The target was a nucleotidyltransferase family protein from Euzebyella.

Target sequence: MSDSLEHIVIVILAAGSSSRMGEPKQLLPYNHTTLLGNAIEQAKKSDAQKIVLVLGANAQLIEEAHKSAEVEFVINPDWENGMGSSIAVAVNHLLNNTGEVYGILFMLADQPLVDYEHLNKLITKFKSVSESIIASEYEKRAGVPAIFSKSYYSQLSKLGARAGAQTIIELNMKEVATVKLGKKSIDIDTKEEYRNLLENKL

Starting minibinder: MLRRRDGRPFTPEENAEAARELLAEQFALFLEISREPDGDEQLSRAFIAAVNELQPAVASLDGLALYQRFFAMVDAQRARERQ

Computed backbone of the complex, before any changes:
Amino acid sequence: MSDSLEHIVIVILAAGSSSRMGEPKQLLPYNHTTLLGNAIEQAKKSDAQKIVLVLGANAQLIEEAHKSAEVEFVINPDWENGMGSSIAVAVNHLLNNTGEVYGILFMLADQPLVDYEHLNKLITKFKSVSESIIASEYEKRAGVPAIFSKSYYSQLSKLGARAGAQTIIELNMKEVATVKLGKKSIDIDTKEEYRNLLENKL
Amino acid sequence: MLRRRDGRPFTPEENAEAARELLAEQFALFLEISREPDGDEQLSRAFIAAVNELQPAVASLDGLALYQRFFAMVDAQRARERQ
């Protein structure tokens, strides 16, 4: 009876071009795989029931490199419009092709320290509190990875060039509860940041 | 500038006036900062803060729709200025 109402889907947002890296950061070696491969592995180890991967820039190359992961790929041809368009593509895909979805967790491929333990804290809190958004707590803000209840699916499906998940979180702070992210918040946008990640051997 | 209300919902006319005043105030800010290096991020934060200050009194406002409409106005103005 209640089992069908707890279907959590993770959407991994990986459509960007990595313009500051000079190469697709999704493919950078990390943790016996790639940055994206690590994100997929953490999502698979979590309590989520389904994983959807949104690709855009370099989609064919990135999809070929990760075809053995057995996750659902969704292509956003409008990836140049920004992360909001990738979120909208994923939500519209899920609403058209998946049964009832209790919550959608959005995460990035470029935060290598985000692990299944953090994802599970988000999922567990989402099922236990009344707030309709569970977000990760940064030092001065709340952000992704974040879970949204179905009451936000219409808004998420309408995101575009100027608005993203952060916009919805900030417009609805009274409905947001958080889980601390701490130093797991490190993201990789430059070659120096990638080098520092490897040297620290986390 | 919109006044805080005693918490009761605005009428449809009051909601429309509040939305129009929000857009006008934020557009004046856009004209002031549009050439700054991070002006769009600054403007985005200012717009969200203004919506959040208003929402207790005008709970029927769709903040995301207003945000998107505002930035459509900004983009249209920039296009006109390039002519």

All structures and outcomes here were model predictions, and none was tested experimentally.

The first variant was N52K+Y67W. The binder's N52 had hydrogen-bonded to the backbone of target E170, while Y67 bonded to the backbone of target R162 and lay against R162, A163 and T167. Introduced into the starting design, the pair produced a large loss in predicted binding. No reliable complex emerged, so neither the longer lysine nor the bulkier tryptophan could be singled out.

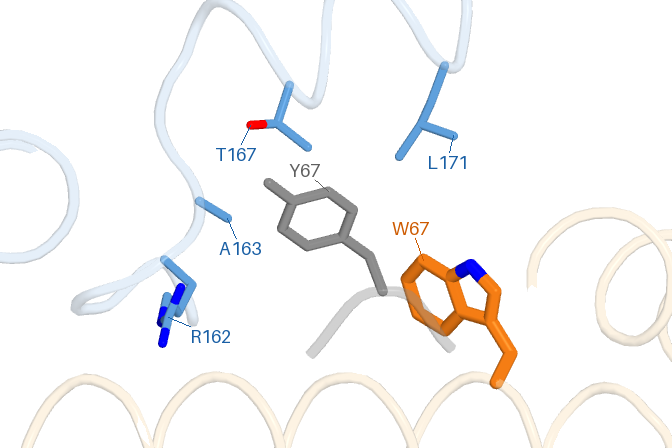
Y67W overlaid on the earlier pose near target R162, A163, T167 and L171, with the old side chain gray, the new one orange and target residues blue. Here and below, any dashes link polar atoms that lie close in one sampled model; the text follows the consensus of the predictions, so the two can differ.

D40V+Y67S changed the same tyrosine and the binder's D40, which formed a salt bridge with target R162. In the model it looked like a much worse binder than the parent sequence, the best design so far. Its placement was uncertain, but valine cannot pair with a charge, and serine probably left the tyrosine's space unfilled.

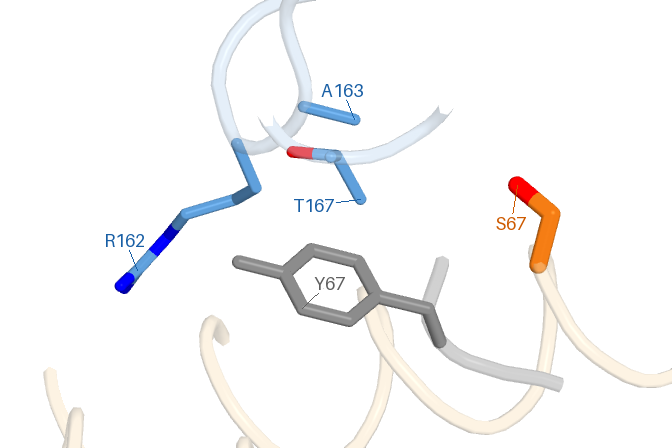
Y67S overlaid on the earlier pose near target R162, A163 and T167.

L64V+D75E altered the binder's third helix, where L64 rested on target Q155 and L159 and D75 made another salt bridge with R162. Affinity was estimated to be far lower than the parent's, and the binder found no dependable position. Both substitutions preserved chemistry but changed length, suggesting that reach mattered at one or both sites.

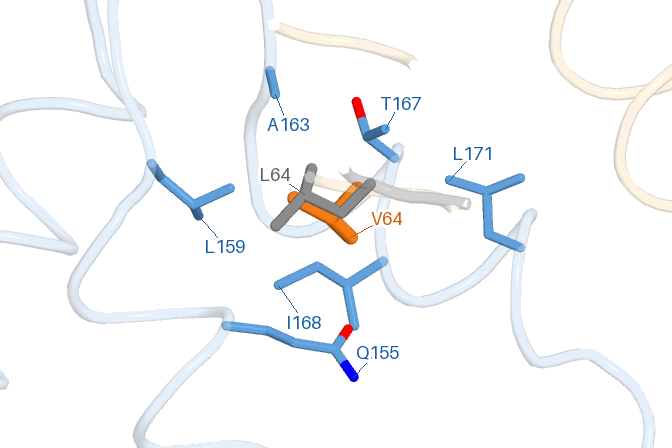
L64V beside target Q155, L159, A163, T167, I168 and L171.

I48F+V51I enlarged residues on the binder's second helix, where I48 touched target E170 and L171 and V51 also touched L171. The combination was a major setback for predicted binding. Crowding around L171 was conceivable, though there was no trustworthy structure to show it.

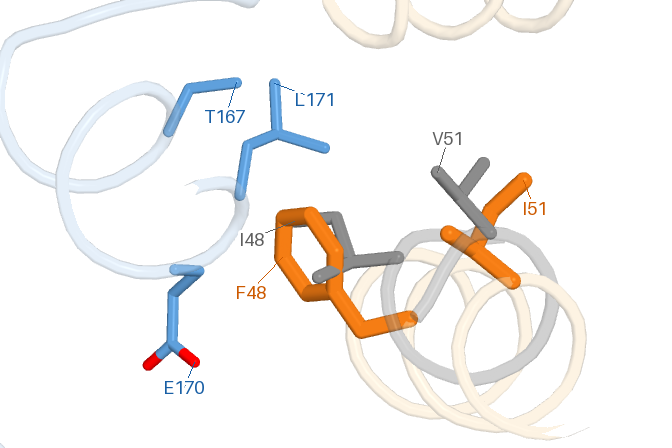
I48F+V51I beside target T167, E170 and L171.

V51Y+Y67M replaced that valine on target L171 and the tyrosine spanning R162, A163 and T167. Against the parent sequence, it lost heavily on computed affinity. Y51 still met L171, and binder D40 now leaned on R162, but M67 kept only T167. A flexible methionine may have been a poor stand-in for the broad ring, although Y51 could also have contributed.

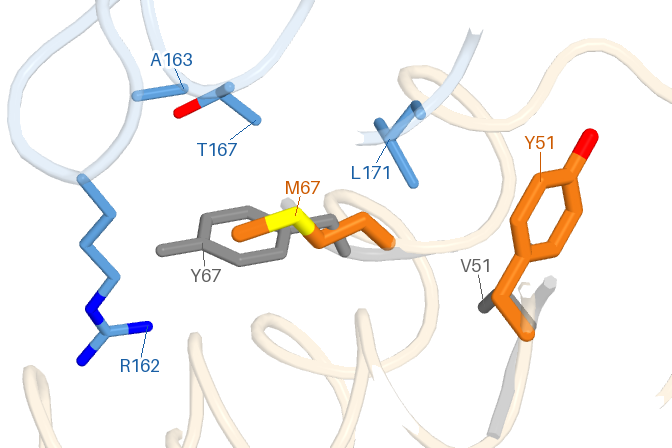
V51Y+Y67M beside target R162, A163, T167 and L171.

Y67F+F71V removed the tyrosine's hydroxyl and shrank the binder's F71, whose ring lay on target R162. It produced a steep drop in modelled binding. F67 retained A163 and T167 but lost both its hydrogen bond and its packing with R162, while V71 touched A161 and R162. An aromatic face suits arginine's flat, charged end, so poorer cover of R162 was a plausible cause.

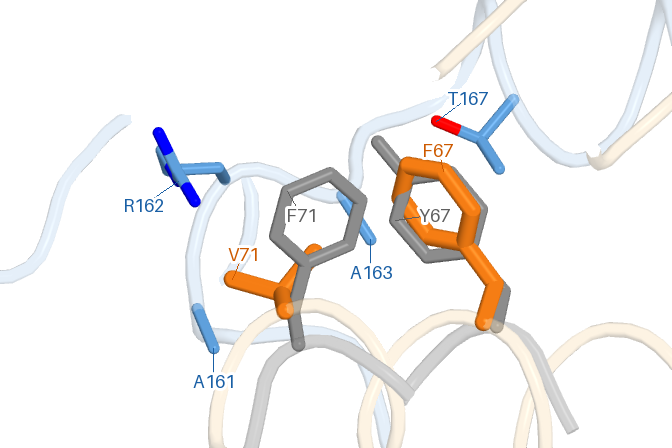
Y67F+F71V beside target A161, R162, A163 and T167.

D40N+F71Y changed the binder's acid and ring flanking target R162. This variant looked like a far weaker binder in the prediction, which settled on no clear arrangement. Neutralizing D40 ruled out its salt bridge, but that cost could not be separated from the effect of the added hydroxyl.

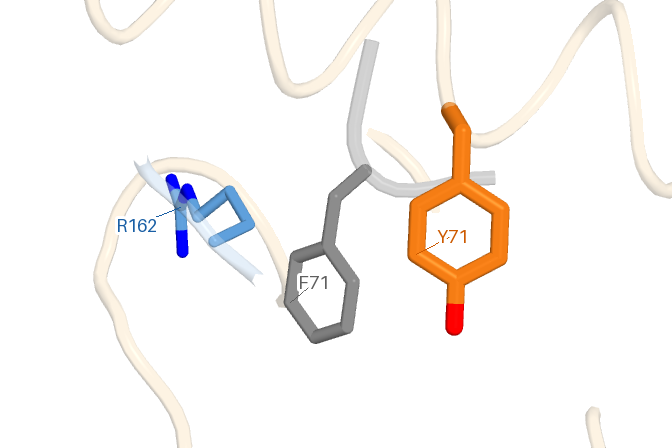
F71Y overlaid on the earlier pose near target R162.

I48Y+R69E paired a change at the isoleucine on target E170 and L171 with a charge reversal at binder R69, which had no persistent target contact. Affinity was estimated to be lower than the parent's. Y48 kept the old contacts and both touched and hydrogen-bonded to T167, binder F47 reached L171, and E69 stayed uninvolved. These added contacts did not explain the loss.

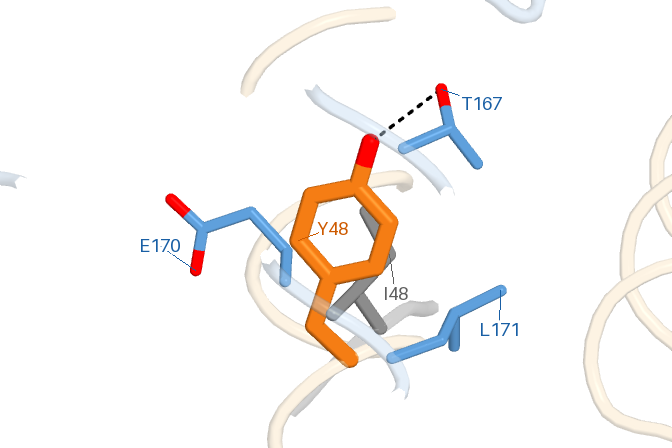
I48Y beside target T167, E170 and L171.

L64Y+R78Y replaced the leucine on target Q155 and L159, along with binder R78, which sat near the like charge of R162. It was a severe setback for predicted binding and gave no convincing complex. Any relief of repulsion was apparently outweighed, perhaps because tyrosine fitted poorly in the leucine's place.

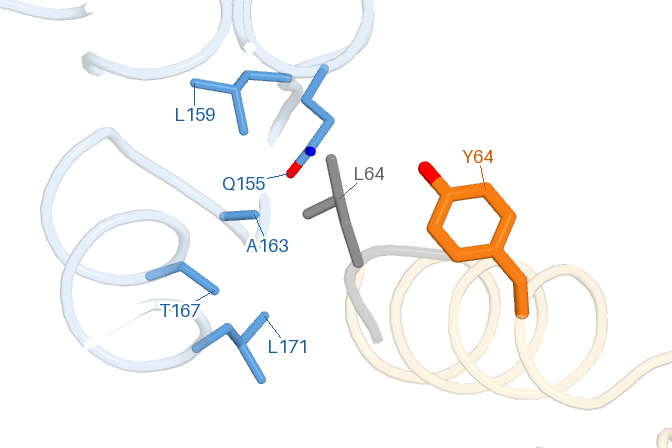
L64Y overlaid on the earlier pose near target Q155, L159, A163, T167 and L171.

N52H+V58G changed the asparagine bonded to target E170 and a binder loop valine with no regular target contact. Against the parent, it won on predicted affinity and became the new parent sequence. H52 kept the backbone bond and also rested on L171, as suits a ring that is both polar and flat. Binder Q68, already bonded to the backbone of target K158, added a bond to that of G160 and a contact with A163. L64 now reached I168, while Y67 stopped packing against R162. G58 made no lasting contact, but its flexibility might have helped the helices settle, so the credit remained shared.

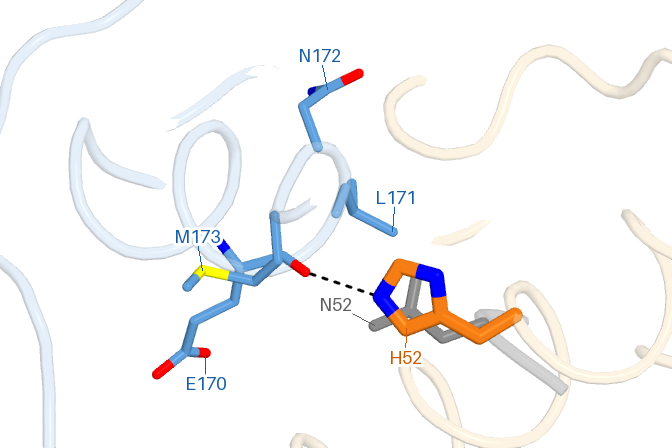
N52H beside target E170, L171, N172 and M173.

V51L+L64I altered the valine on target L171 and the leucine now lying on Q155, L159 and I168. It produced a large loss in computed binding. L51 stayed on L171, I64 traded Q155 for T167 and L171, and binder Q68 picked up L159. Side-chain shape seemed to matter more than simply adding hydrophobic contact.

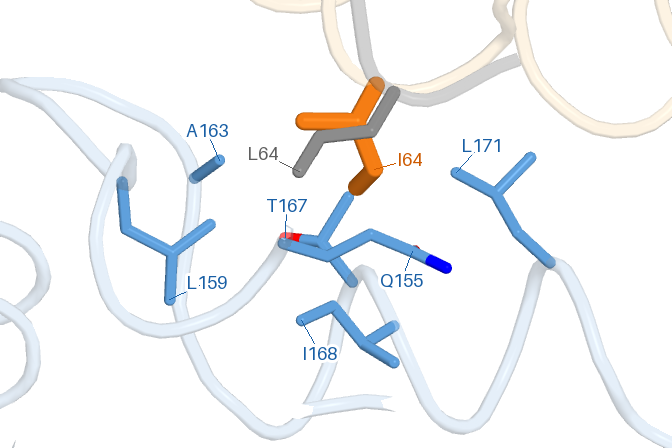
L64I beside target Q155, L159, A163, T167, I168 and L171.

L64V+F71L shortened that same leucine and replaced the ring on target R162. It looked like a much poorer binder than the parent, with no well-defined predicted complex. Valine may have fallen short of the L159 and I168 patch, and leucine offered the arginine no aromatic face.

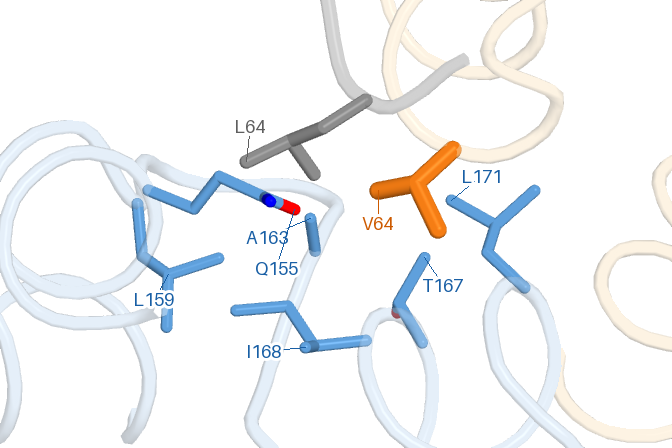
L64V overlaid on the earlier pose near target Q155, L159, A163, T167, I168 and L171.

H52N+F71I reverted the histidine that engaged target E170 and L171 and again changed the ring on R162. Affinity was estimated to be far below the parent's. N52 held the E170 bond but lost L171, I71 still touched R162, and binder L64 slipped off I168. This was consistent with useful rings at both positions, without isolating either.

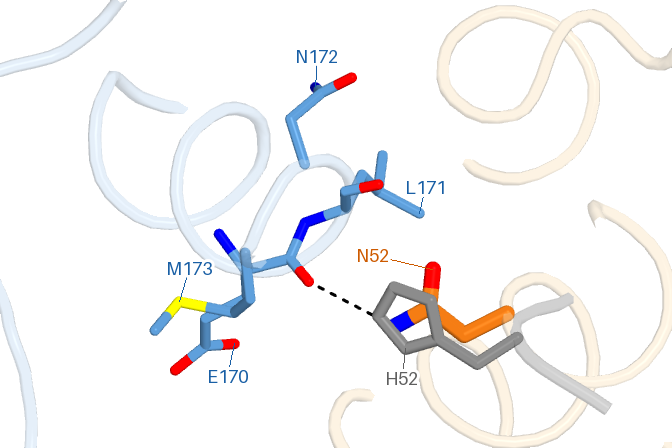
H52N beside target E170, L171, N172 and M173.

G63L+L64D changed a binder glycine that only grazed target L171 and the leucine on Q155, L159 and I168. It was a large setback for modelled binding, and no credible placement emerged. Burying a carboxylate against hydrophobic residues was probably costly, and L63 may have lacked room.

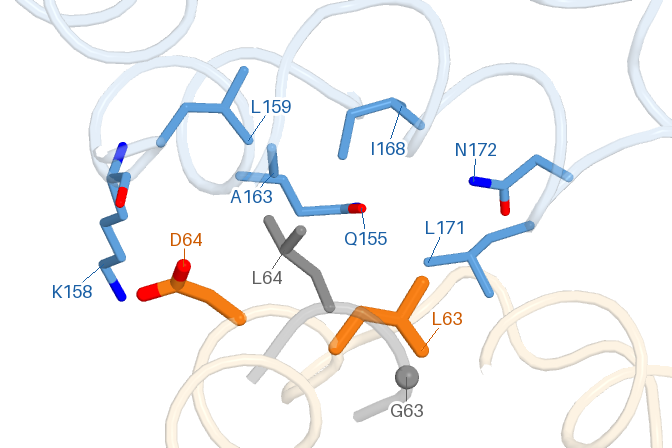
G63L+L64D beside target Q155, K158, L159, A163, I168, L171 and N172.

Q55R+P56D changed neighbours on the binder's second helix, neither of which had consistently touched the target. The variant won on predicted affinity and was carried forward as the parent sequence. R55 hydrogen-bonded to the backbone of target L171, and D56 formed a salt bridge with K174. Both likely extended the interface, a long hydrogen-bond donor reaching the backbone and an acid meeting a lysine, though their contributions were not separated.

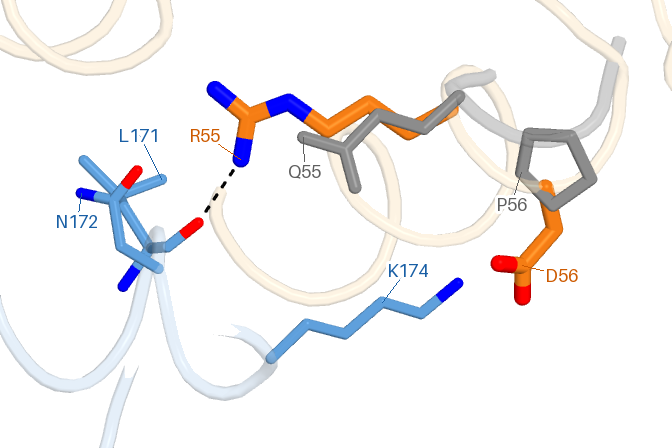
Q55R+P56D beside target L171, N172 and K174.

I48F+F71W enlarged the isoleucine on target E170 and L171 and the ring on R162. It produced essentially no net change in predicted binding, and the parent was kept. F48 added T167 to the existing contacts, and W71 stayed on R162. Larger rings thus seemed tolerable here, hinting that V51I had been the trouble in I48F+V51I, although that variant had a different parent.

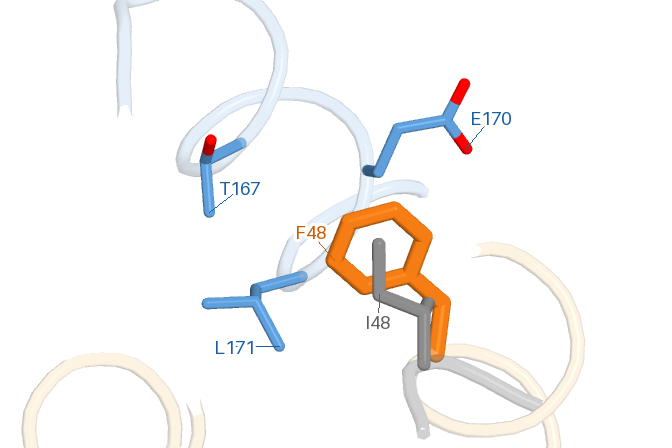
I48F beside target T167, E170 and L171.

R5L+G39P changed a binder loop arginine and a glycine in the second helix, both without sustained target contact. In the model it looked like neither a better nor a worse binder, so the parent stood. The new residues also stayed clear of the target, which probably explained the tie.

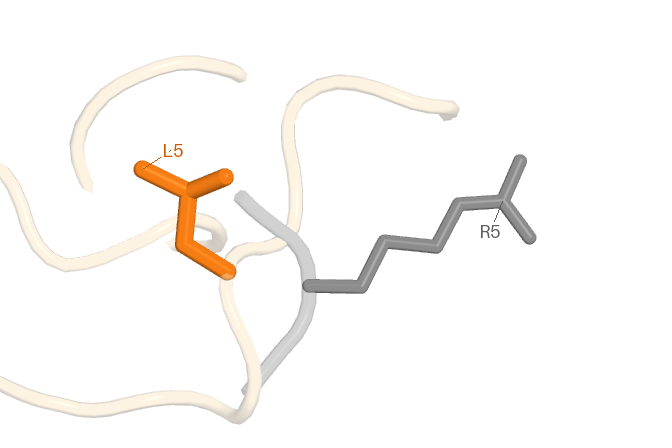
R5L, with no target residue near enough to be drawn.

The best design was therefore N52H+Q55R+P56D+V58G, which had a confidently modelled interface and was predicted to bind far better than the start.

Final sequence: MLRRRDGRPFTPEENAEAARELLAEQFALFLEISREPDGDEQLSRAFIAAVHELRDAGASLDGLALYQRFFAMVDAQRARERQ

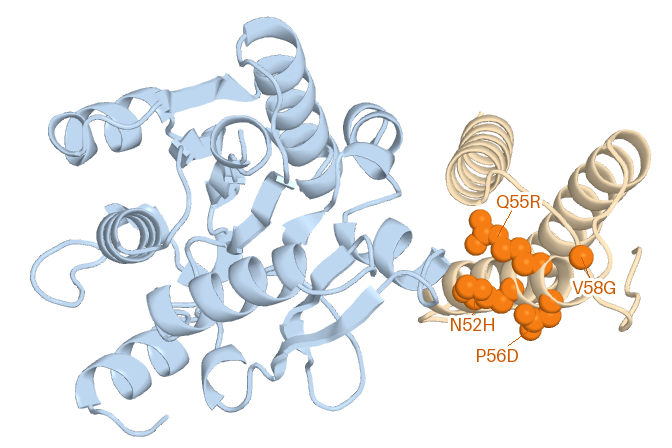
The final complex, with the target pale blue, the binder pale orange and side chains that differ from the start as orange spheres.

The predictions favored surrounding target R162 with acids at binder positions 40 and 75 and a ring at 71, either phenylalanine or, alongside F48, tryptophan. They favored keeping binder L64 on target Q155, L159 and I168, Y67 on A163 and T167, and Q68 as a polar partner for the K158 and G160 backbone. Around target E170 and L171, they preferred a hydrophobic residue at binder position 48, a small valine at 51 and a histidine at 52 that could both bond and pack. The improved designs also carried glycine at 58 and then arginine at 55 for the L171 backbone, with aspartate at 56 for target K174.

Every variant that replaced binder D40, V51, L64, Y67 or D75, or put an aliphatic residue at 71, was predicted to bind much worse. Because substitutions always came in pairs, these were cautions rather than individual verdicts. Overall, the models favored preserving the shape of this core and adding complementary contacts at its edge.